# Fitting a Minibinder to a Bacterial Four-Helix Bundle

A site that mixes oily side chains, charged side chains and exposed backbone asks several things of a partner at once. The binder must cover the nonpolar surface without depriving nearby polar groups of their hydrogen bonds. Here the target is a bacterial four-helix bundle protein, and its partner is a 66-residue minibinder. All structures and binding outcomes described here are computed, not measured.

Target sequence: MKINKLEDIEAWQRARKLVQEIYRITARDGFSKDFGLRDQIRRAAVSIMSSIAEGFGRRSNREFANFLNYSHGSTAEVQSHFYVALDQSYIEKKTFNSLYKQCDEISRMVLSLSKYLRKK

Starting binder: MEIDEPDFVRFFFDEAVEVLKENGKEITVETLVNQFLELTGGGIFKKEYDERLLEKFREYAKKELQ

Structure prediction before any mutation:
């Protein structure tokens, strides 16, 4: 089967939804006034999407795999930022657990695809 | 990008078997399918493609365990 559209990469769609949620929660209350954390988490989240997109645009499986690994790194950075947001009471525990799980799912998708692409 | 479906299925079948053995779990069609879904985060591509790959994975697992 041929995958010709970035939009057909589920990890990118999941990252897109995660970015939408991060922009929503970082625009609220005290979180919106913590410019440092807000800007860092937004940038890391967007990097998940942009790394997948850049890797998909490459001509080799090896290069795509490398960008997928980079996207995993950005996902882990977002998870680290969620701990800071939780400790500052910017997000509730229920919200933290949901967002953290979404990051875990994205990480599994990108790492599994990366491993498959490197084997080929 | 192009996905060779038989090769994709074989790759993840081998990965699923390896994880199940490492964890001391029974190897059945059901445990292999569950492990495949865990490894792929519920699906790597859009739903239609993932459903097709899952169906092929299940049929491959049935054949390999006969």
């Amino acid at each position: 089967m041929k995958i010709n559209k970035l939009e057909d990469i589920e990890a990118w769609q999941r990252a897109r939804k995660l970015v939408q949620e991060i922009y929503r929660i970082t625009a609220r209350d005290g979180f919106s006034k913590d410019f440092g954390l807000r800007d860092q988490i937004r940038r890391a989240a967007v990097s998940i999407m942009s790394s997948i997109a850049e890797g998909f645009g490459r001509r080799s499986n090896r290069e795509f795999a490398n960008f997928l690994n980079y996207s995993h790194g950005s996902t882990a950075e977002v998870q680290s930022h969620f701990y800071v947001a939780l400790d500052q009471s910017y997000i509730e525990k229920k919200t933290f657990n949901s967002l953290y799980k979404q990051c875990d799912e994205i990480s599994r998708m990108v790492l599994s695809l990366s491993k498959y692409l490197r084997k080929k | 990008m192009e996905i060779d479906e038989p090769d994709f299925v074989r790759f993840f079948f081998d990965e699923a078997v390896e994880v199940l053995k490492e964890n001391g779990k029974e190897i059945t069609v059901e445990t292999l399918v569950n492990q495949f879904l865990e490894l792929t985060g519920g699906g790597i591509f859009k739903k239609e493609y993932d459903e097709r790959l899952l169906e092929k994975f299940r049929e491959y697992a049935k054949k390999e365990l006969q």

In the starting model, the binder's first residues pair as a strand with target Met1 and Ile3. Its first helix lies against target Lys115 and Tyr116, its second helix reaches target Arg108 and Ser112, and the following loop forms backbone hydrogen bonds with target Asp8 and Glu10. Every substitution is made in the binder, and each mutant is built on and compared with the reference, meaning the best design so far.

## The strand and the aromatic contacts

The first mutant has glutamine in place of Glu5, leucine in place of Glu15 and isoleucine in place of Phe45. Were the binder to take on all three, the predicted result would be a large loss of binding. In the reference, Glu5 hydrogen-bonds to the backbone of target Met1, Glu15 forms a salt bridge with target Lys115, and the loop residue Phe45 rests on target Ile3 and Ile9. The mutant cannot be placed reliably on the target, so its contacts are unknown and no single substitution can be blamed.

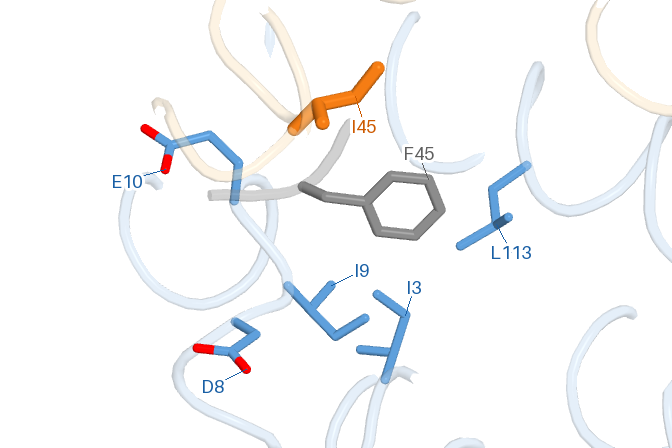
Isoleucine (orange) in place of Phe45 (gray), overlaid on the reference pose, with target Ile3, Ile9 and Leu113 among the residues in blue. Throughout, dashed lines are the polar contacts of just the one model drawn; the text counts only contacts that most of the models share.

Carrying tyrosine in place of Phe12, alanine in place of Gly43 and phenylalanine in place of Tyr49, the binder is expected to attach less firmly. Tyr12 adds hydrogen bonds from the first helix to target Ser112, Ala43 in the loop meets target Glu10, and Phe49 in the third helix gains target Asp8. Binder Ile3, however, loses its packing against target Met1. Added contacts evidently do not guarantee a better design.

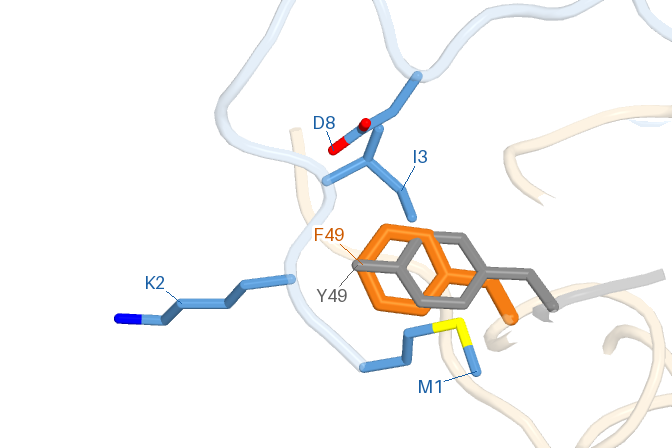
Phenylalanine in place of Tyr49, with target Met1, Ile3 and Asp8.

The mutant with glutamine in place of Phe11 is compared with the reference, and its predicted binding is worse. From the first helix, the phenyl ring spans target Lys115, Tyr116 and Lys119, whereas glutamine reaches only the last two. Contacts around the binder's strand also shift toward target Tyr116. A broad nonpolar ring probably suits the tyrosine and the lysines' hydrocarbon stems better than an amide does.

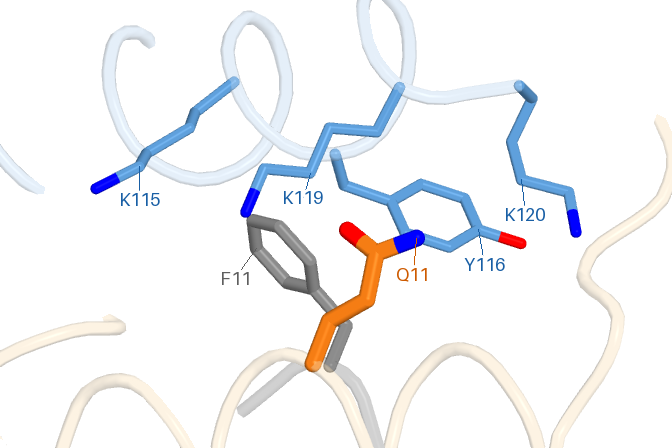
Glutamine in place of Phe11, with target Lys115, Tyr116 and Lys119.

Methionine in place of Ile3 weakens predicted affinity. This strand residue keeps its backbone hydrogen bond and packing with target Met1 and now reaches target Tyr116, but binder Met1 loses target Phe56. Isoleucine, branched at its beta carbon, favors extended backbone and may hold the strand more steadily.

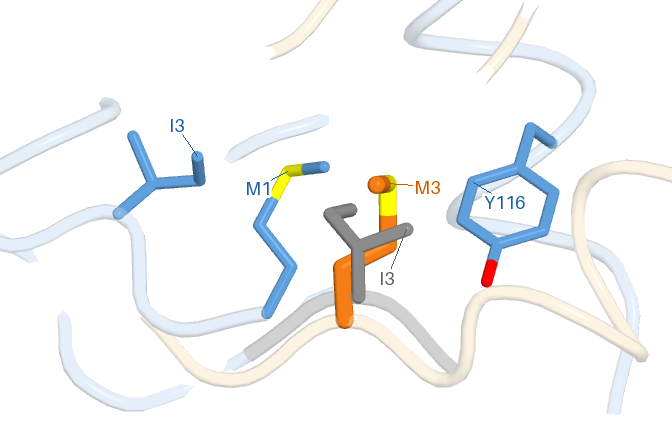
Methionine in place of binder Ile3, with target Met1, Ile3 and Tyr116.

## The faces of the first and second helices

What isoleucine in place of Glu15 does to modelled binding is essentially nothing. The salt bridge and packing with target Lys115 disappear, and isoleucine finds no lasting partner. The ion pair may be worth little because water solvates both charges well. The starting design remains the reference.

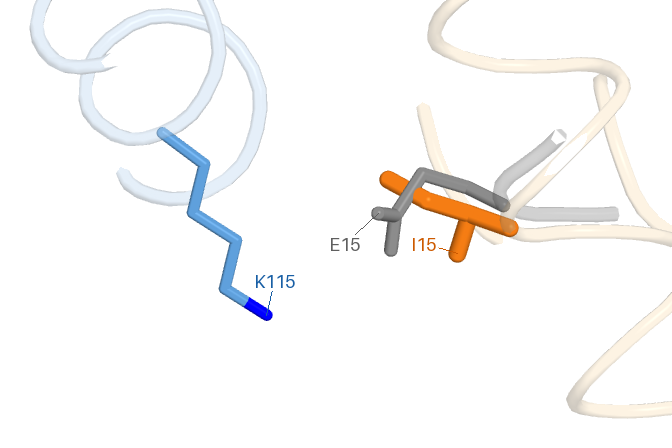
Isoleucine in place of Glu15, with target Lys115.

Were the binder to take lysine in place of Phe8, tyrosine in place of Phe11 and phenylalanine in place of Leu39, predicted binding would fall sharply. In the reference, both phenylalanines lie against target Tyr116, and the Leu39 backbone hydrogen-bonds to target Ser112. No dependable arrangement emerges for the mutant. A charge in the aromatic cluster is one plausible cause, but the three effects cannot be separated.

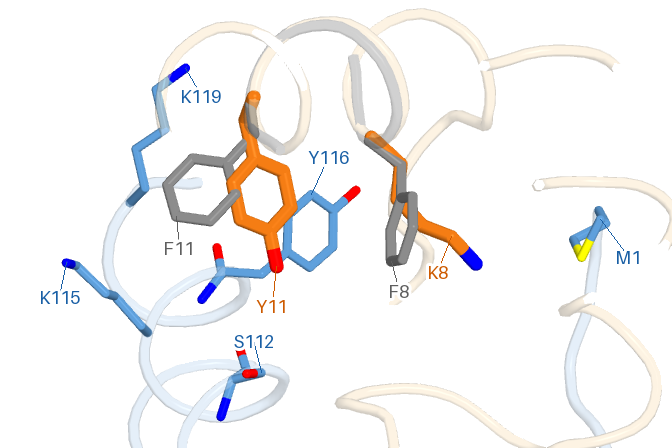
Tyrosine in place of Phe11 and lysine in place of Phe8, overlaid on the reference pose, with target Lys115, Tyr116 and Lys119.

Carrying tyrosine in place of Glu38, the binder is predicted to attach more firmly. In the second helix, glutamate offers target Arg108 only a backbone hydrogen bond, with no salt bridge despite the opposite charges. Tyrosine keeps that bond and also lies against the arginine, whose long stem and flat guanidinium group generally suit aromatic rings. This mutant becomes the reference.

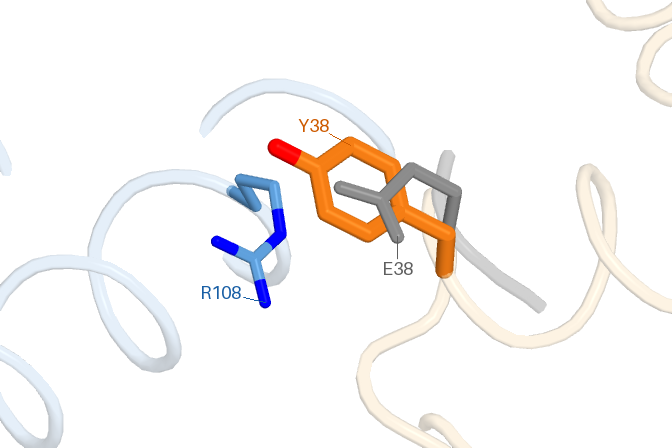
Tyrosine in place of Glu38, with target Arg108.

The mutant with methionine in place of Phe12 is set against this new reference, and its computed binding is better. Phenylalanine rests on target Ser112, which methionine only grazes. Elsewhere, binder Asp7 gains a hydrogen bond to target Tyr116, and binder Ile44 and Phe45 reach target Met109 and Leu113, respectively, while contacts with target Phe56 and Ile9 are lost. The flexible side chain may let the whole interface settle differently. Met12 is carried forward.

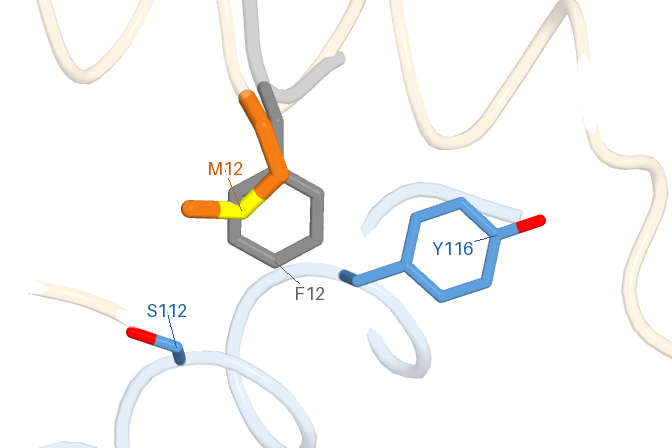
Methionine in place of Phe12, with target Ser112 and Tyr116.

Phenylalanine in place of Tyr38 leaves predicted affinity about as it is. Both residues make the backbone hydrogen bond and lie against target Arg108, which suggests that the ring matters and the hydroxyl is dispensable. The reference keeps tyrosine.

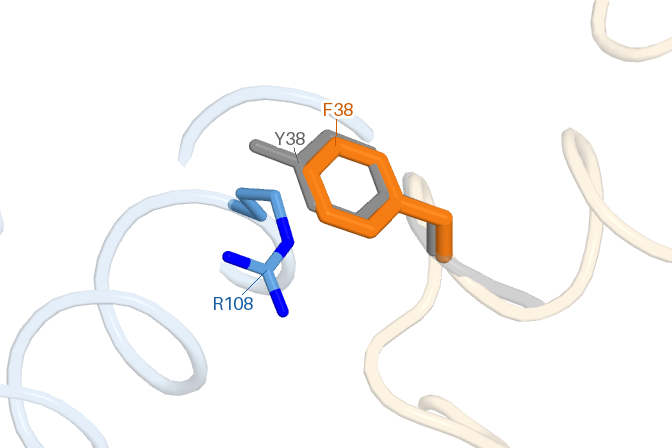
Phenylalanine in place of Tyr38, with target Arg108.

## The loop after the second helix

What tyrosine in place of Phe45 does to predicted binding is reduce it greatly. The ring still meets target Met1 and Ile3 but leaves target Leu113. Its neighbor Ile44 loses target Met109 and Leu113, and binder Tyr49 loses target Ile3. A new salt bridge from binder Lys46 to target Asp8 does not compensate. In these nonpolar surroundings, the extra hydroxyl probably unseats the loop.

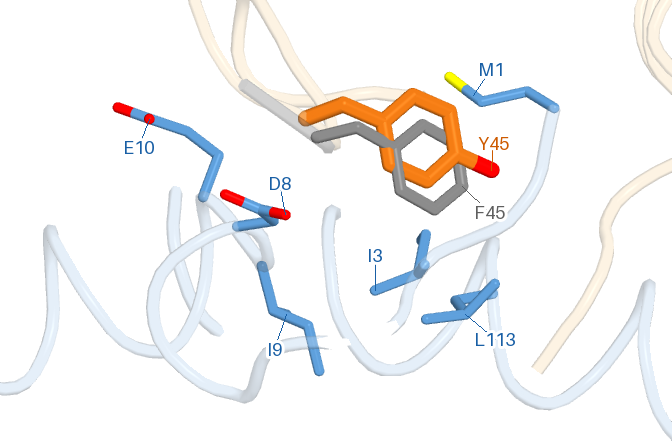
Tyrosine in place of Phe45, with target Met1, Ile3 and Leu113.

Were the binder to take histidine in place of Gly41, the expected result would be a large loss of binding. Histidine keeps the backbone hydrogen bond to target Arg14, adds hydrogen bonds to target Arg14 and Glu105, and touches target Met109. Meanwhile binder Ile44 loses that methionine. The ring may crowd the loop, or strain a backbone shape that glycine adopts easily.

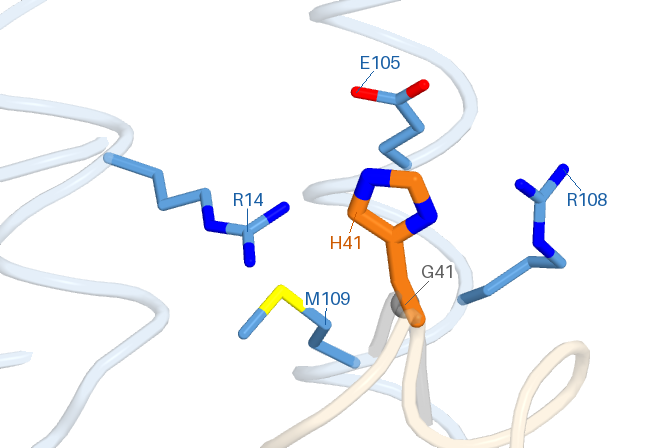
Histidine in place of Gly41, with target Arg14, Glu105 and Met109.

With methionine in place of Lys46, the binder is modelled as attaching less firmly. Both residues lie against target Asp8 and hydrogen-bond to it backbone to backbone, so the contacts do not explain the result. Losing a positive charge near the aspartate may contribute.

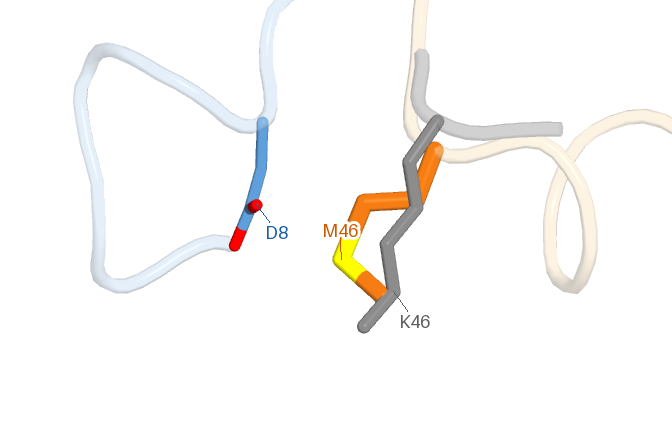
Methionine in place of Lys46, with target Asp8.

The next mutant combines alanine in place of Val19, alanine in place of Gly41 and aspartate in place of Tyr49. Its predicted binding is better than that of the reference. Position 19, in the first helix, has no persistent target contact in either form. Ala41 keeps the backbone bond to target Arg14 and adds packing against target Glu105 and Met109, while Asp49 retains target Met1 but gives up target Ile3.

A methyl group at position 41 may fill space without displacing binder Ile44, as histidine appears to do, although no mutant tests this alanine alone. All three substitutions pass into the reference.

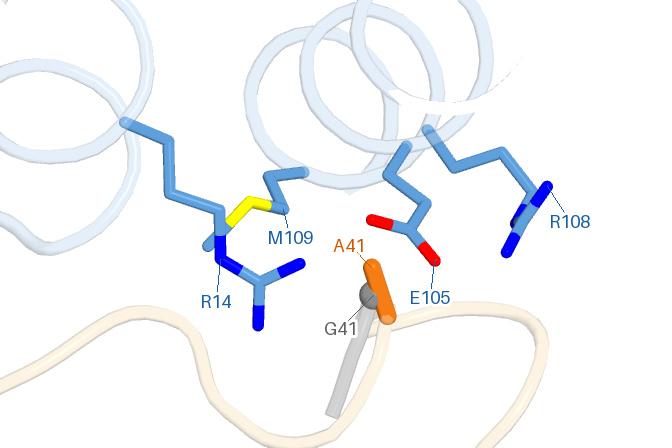
Alanine in place of Gly41, with target Arg14, Glu105 and Met109.

## The amino-terminal segment and the loop

Serine in place of Asp7 leaves computed affinity essentially unchanged. Either side chain hydrogen-bonds from the first helix to target Tyr116, so a negative charge seems unnecessary here. Asp7 stays.

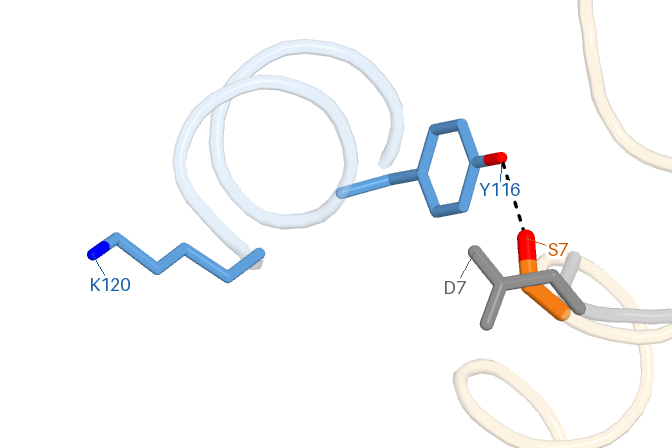
Serine in place of Asp7, with target Tyr116 and Lys120.

The effect of alanine in place of Glu2 on predicted binding is negligible. Glutamate lies along target Lys2, whereas alanine only brushes target Met1 and Lys2. The strand probably depends more on the backbone pairing of the flanking residues than on this side chain. Glu2 is retained.

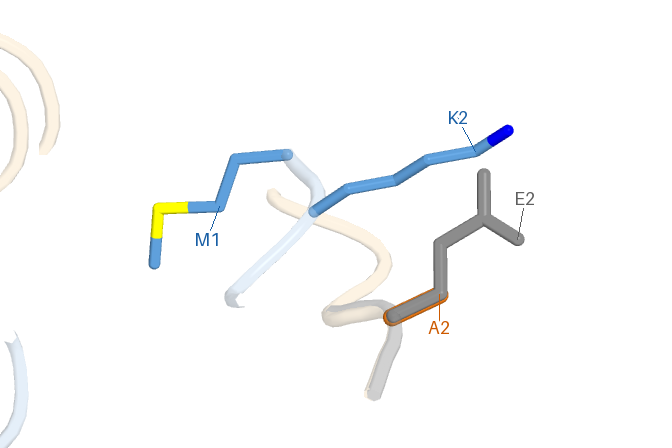
Alanine in place of Glu2, with target Met1 and Lys2.

Were the binder to adopt tyrosine in place of Glu2, valine in place of Gly43 and tryptophan in place of Ile44, predicted binding would be far weaker. Tyr2 still meets target Lys2, and Val43 presses against target Glu10. Trp44 keeps the backbone bond to that glutamate but lacks isoleucine's contacts with target Met109 and Leu113. Binder Met1 and Phe45 also lose the leucine, and binder Lys46 loses its backbone bond to target Asp8. The pattern suggests too much bulk in the loop, without showing which substitution is responsible.

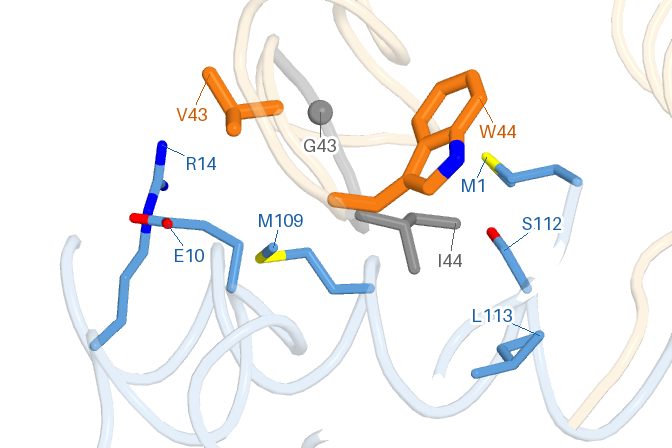
Tryptophan in place of Ile44 and valine in place of Gly43, with target Glu10, Met109 and Leu113.

## The helices opposite target Arg108, Ser112 and Lys115

Carrying glutamate in place of Arg10, lysine in place of Glu18 and phenylalanine in place of Tyr38, the binder is expected to attach about as firmly as before. Neither charge reversal in the first helix involves a steady target contact, and Phe38 preserves the interactions with target Arg108. Some contacts shift elsewhere, including loss of the bond from binder Asp7 to target Tyr116, with little net effect. The reference is unchanged.

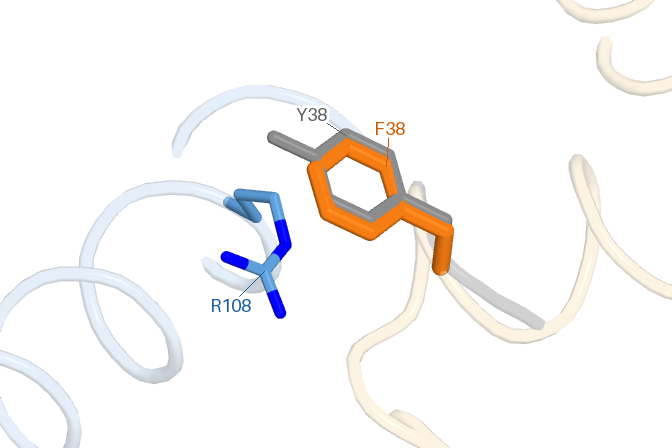
Phenylalanine in place of Tyr38, shown beside target Arg108.

The mutant with proline in place of Glu15 is weighed against the reference, and its predicted binding is far worse. The salt bridge to target Lys115 vanishes, and binder Met1 loses target Leu113. Since isoleucine gives up the same bridge without penalty, the likelier cause is the backbone: proline lacks an amide hydrogen and tends to kink a helix.

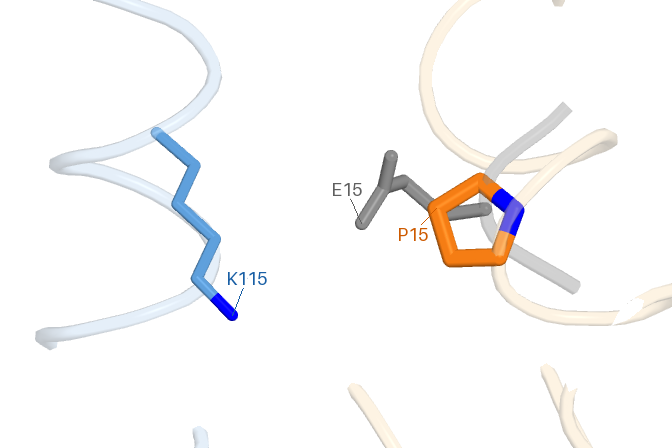
Proline in place of Glu15, with target Lys115.

Isoleucine in place of Leu39 weakens modelled affinity. The backbone hydrogen bond to target Ser112 is lost, leaving only glancing contact with target Arg108, Met109 and Ser112. Binder Ile44 also loses target Met109, and binder Met1 loses target Leu113. Moving the side-chain branch closer to the backbone may distort this end of the second helix.

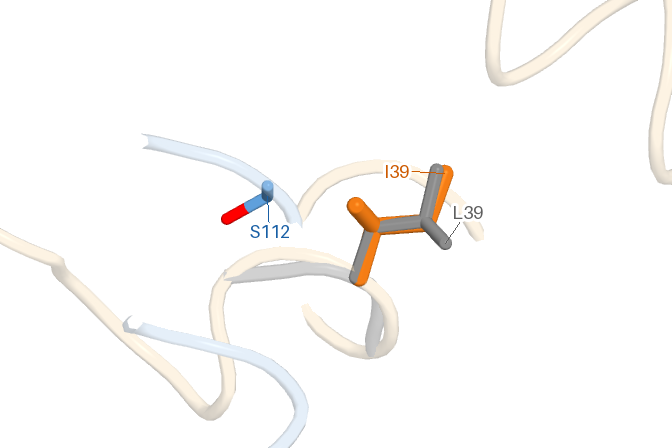
Isoleucine in place of Leu39, with target Ser112.

## The whole interface

The best design has methionine in place of Phe12, alanine in place of Val19, tyrosine in place of Glu38, alanine in place of Gly41 and aspartate in place of Tyr49. It is predicted to bind far better than the starting design, and its interface is modelled with confidence.

Final binder: MEIDEPDFVRFMFDEAVEALKENGKEITVETLVNQFLYLTAGGIFKKEDDERLLEKFREYAKKELQ

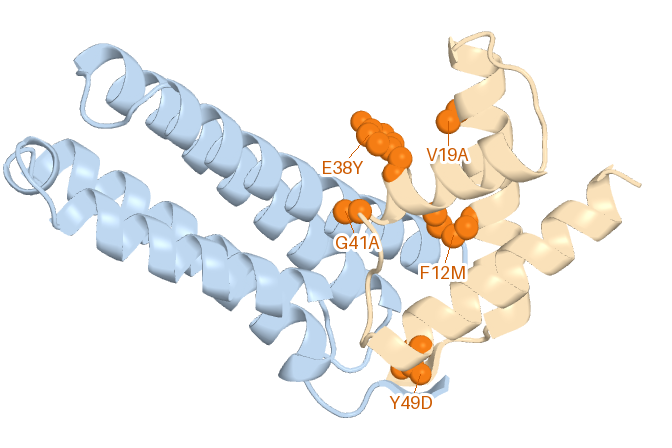
The final complex, with the target pale blue, the binder pale orange and the side chains that differ from the start as orange spheres.

The predictions favor a binder that pairs with the target's backbone through both strand and loop, with closely fitted nonpolar side chains alongside. Binder Met1 and Ile3 serve in the strand, Ile44 and Phe45 share target Leu113, and the rings of Phe8 and Phe11 cover target Tyr116. Also favored are an aromatic ring at position 38 against target Arg108, methionine at 12, leucine at 39 and lysine at 46. Alanine appears to suit position 41, although the evidence comes from a combined mutant. Positions 2, 7 and 15 each tolerate the loss of their charge.

The same predictions argue against glutamine at binder position 11, a hydroxyl on the ring at 45, histidine at 41, proline within the first helix and, less certainly, added bulk at 43 and 44. New hydrogen bonds and salt bridges seem a poor trade when they cost the loop its packing against target Met109 and Leu113.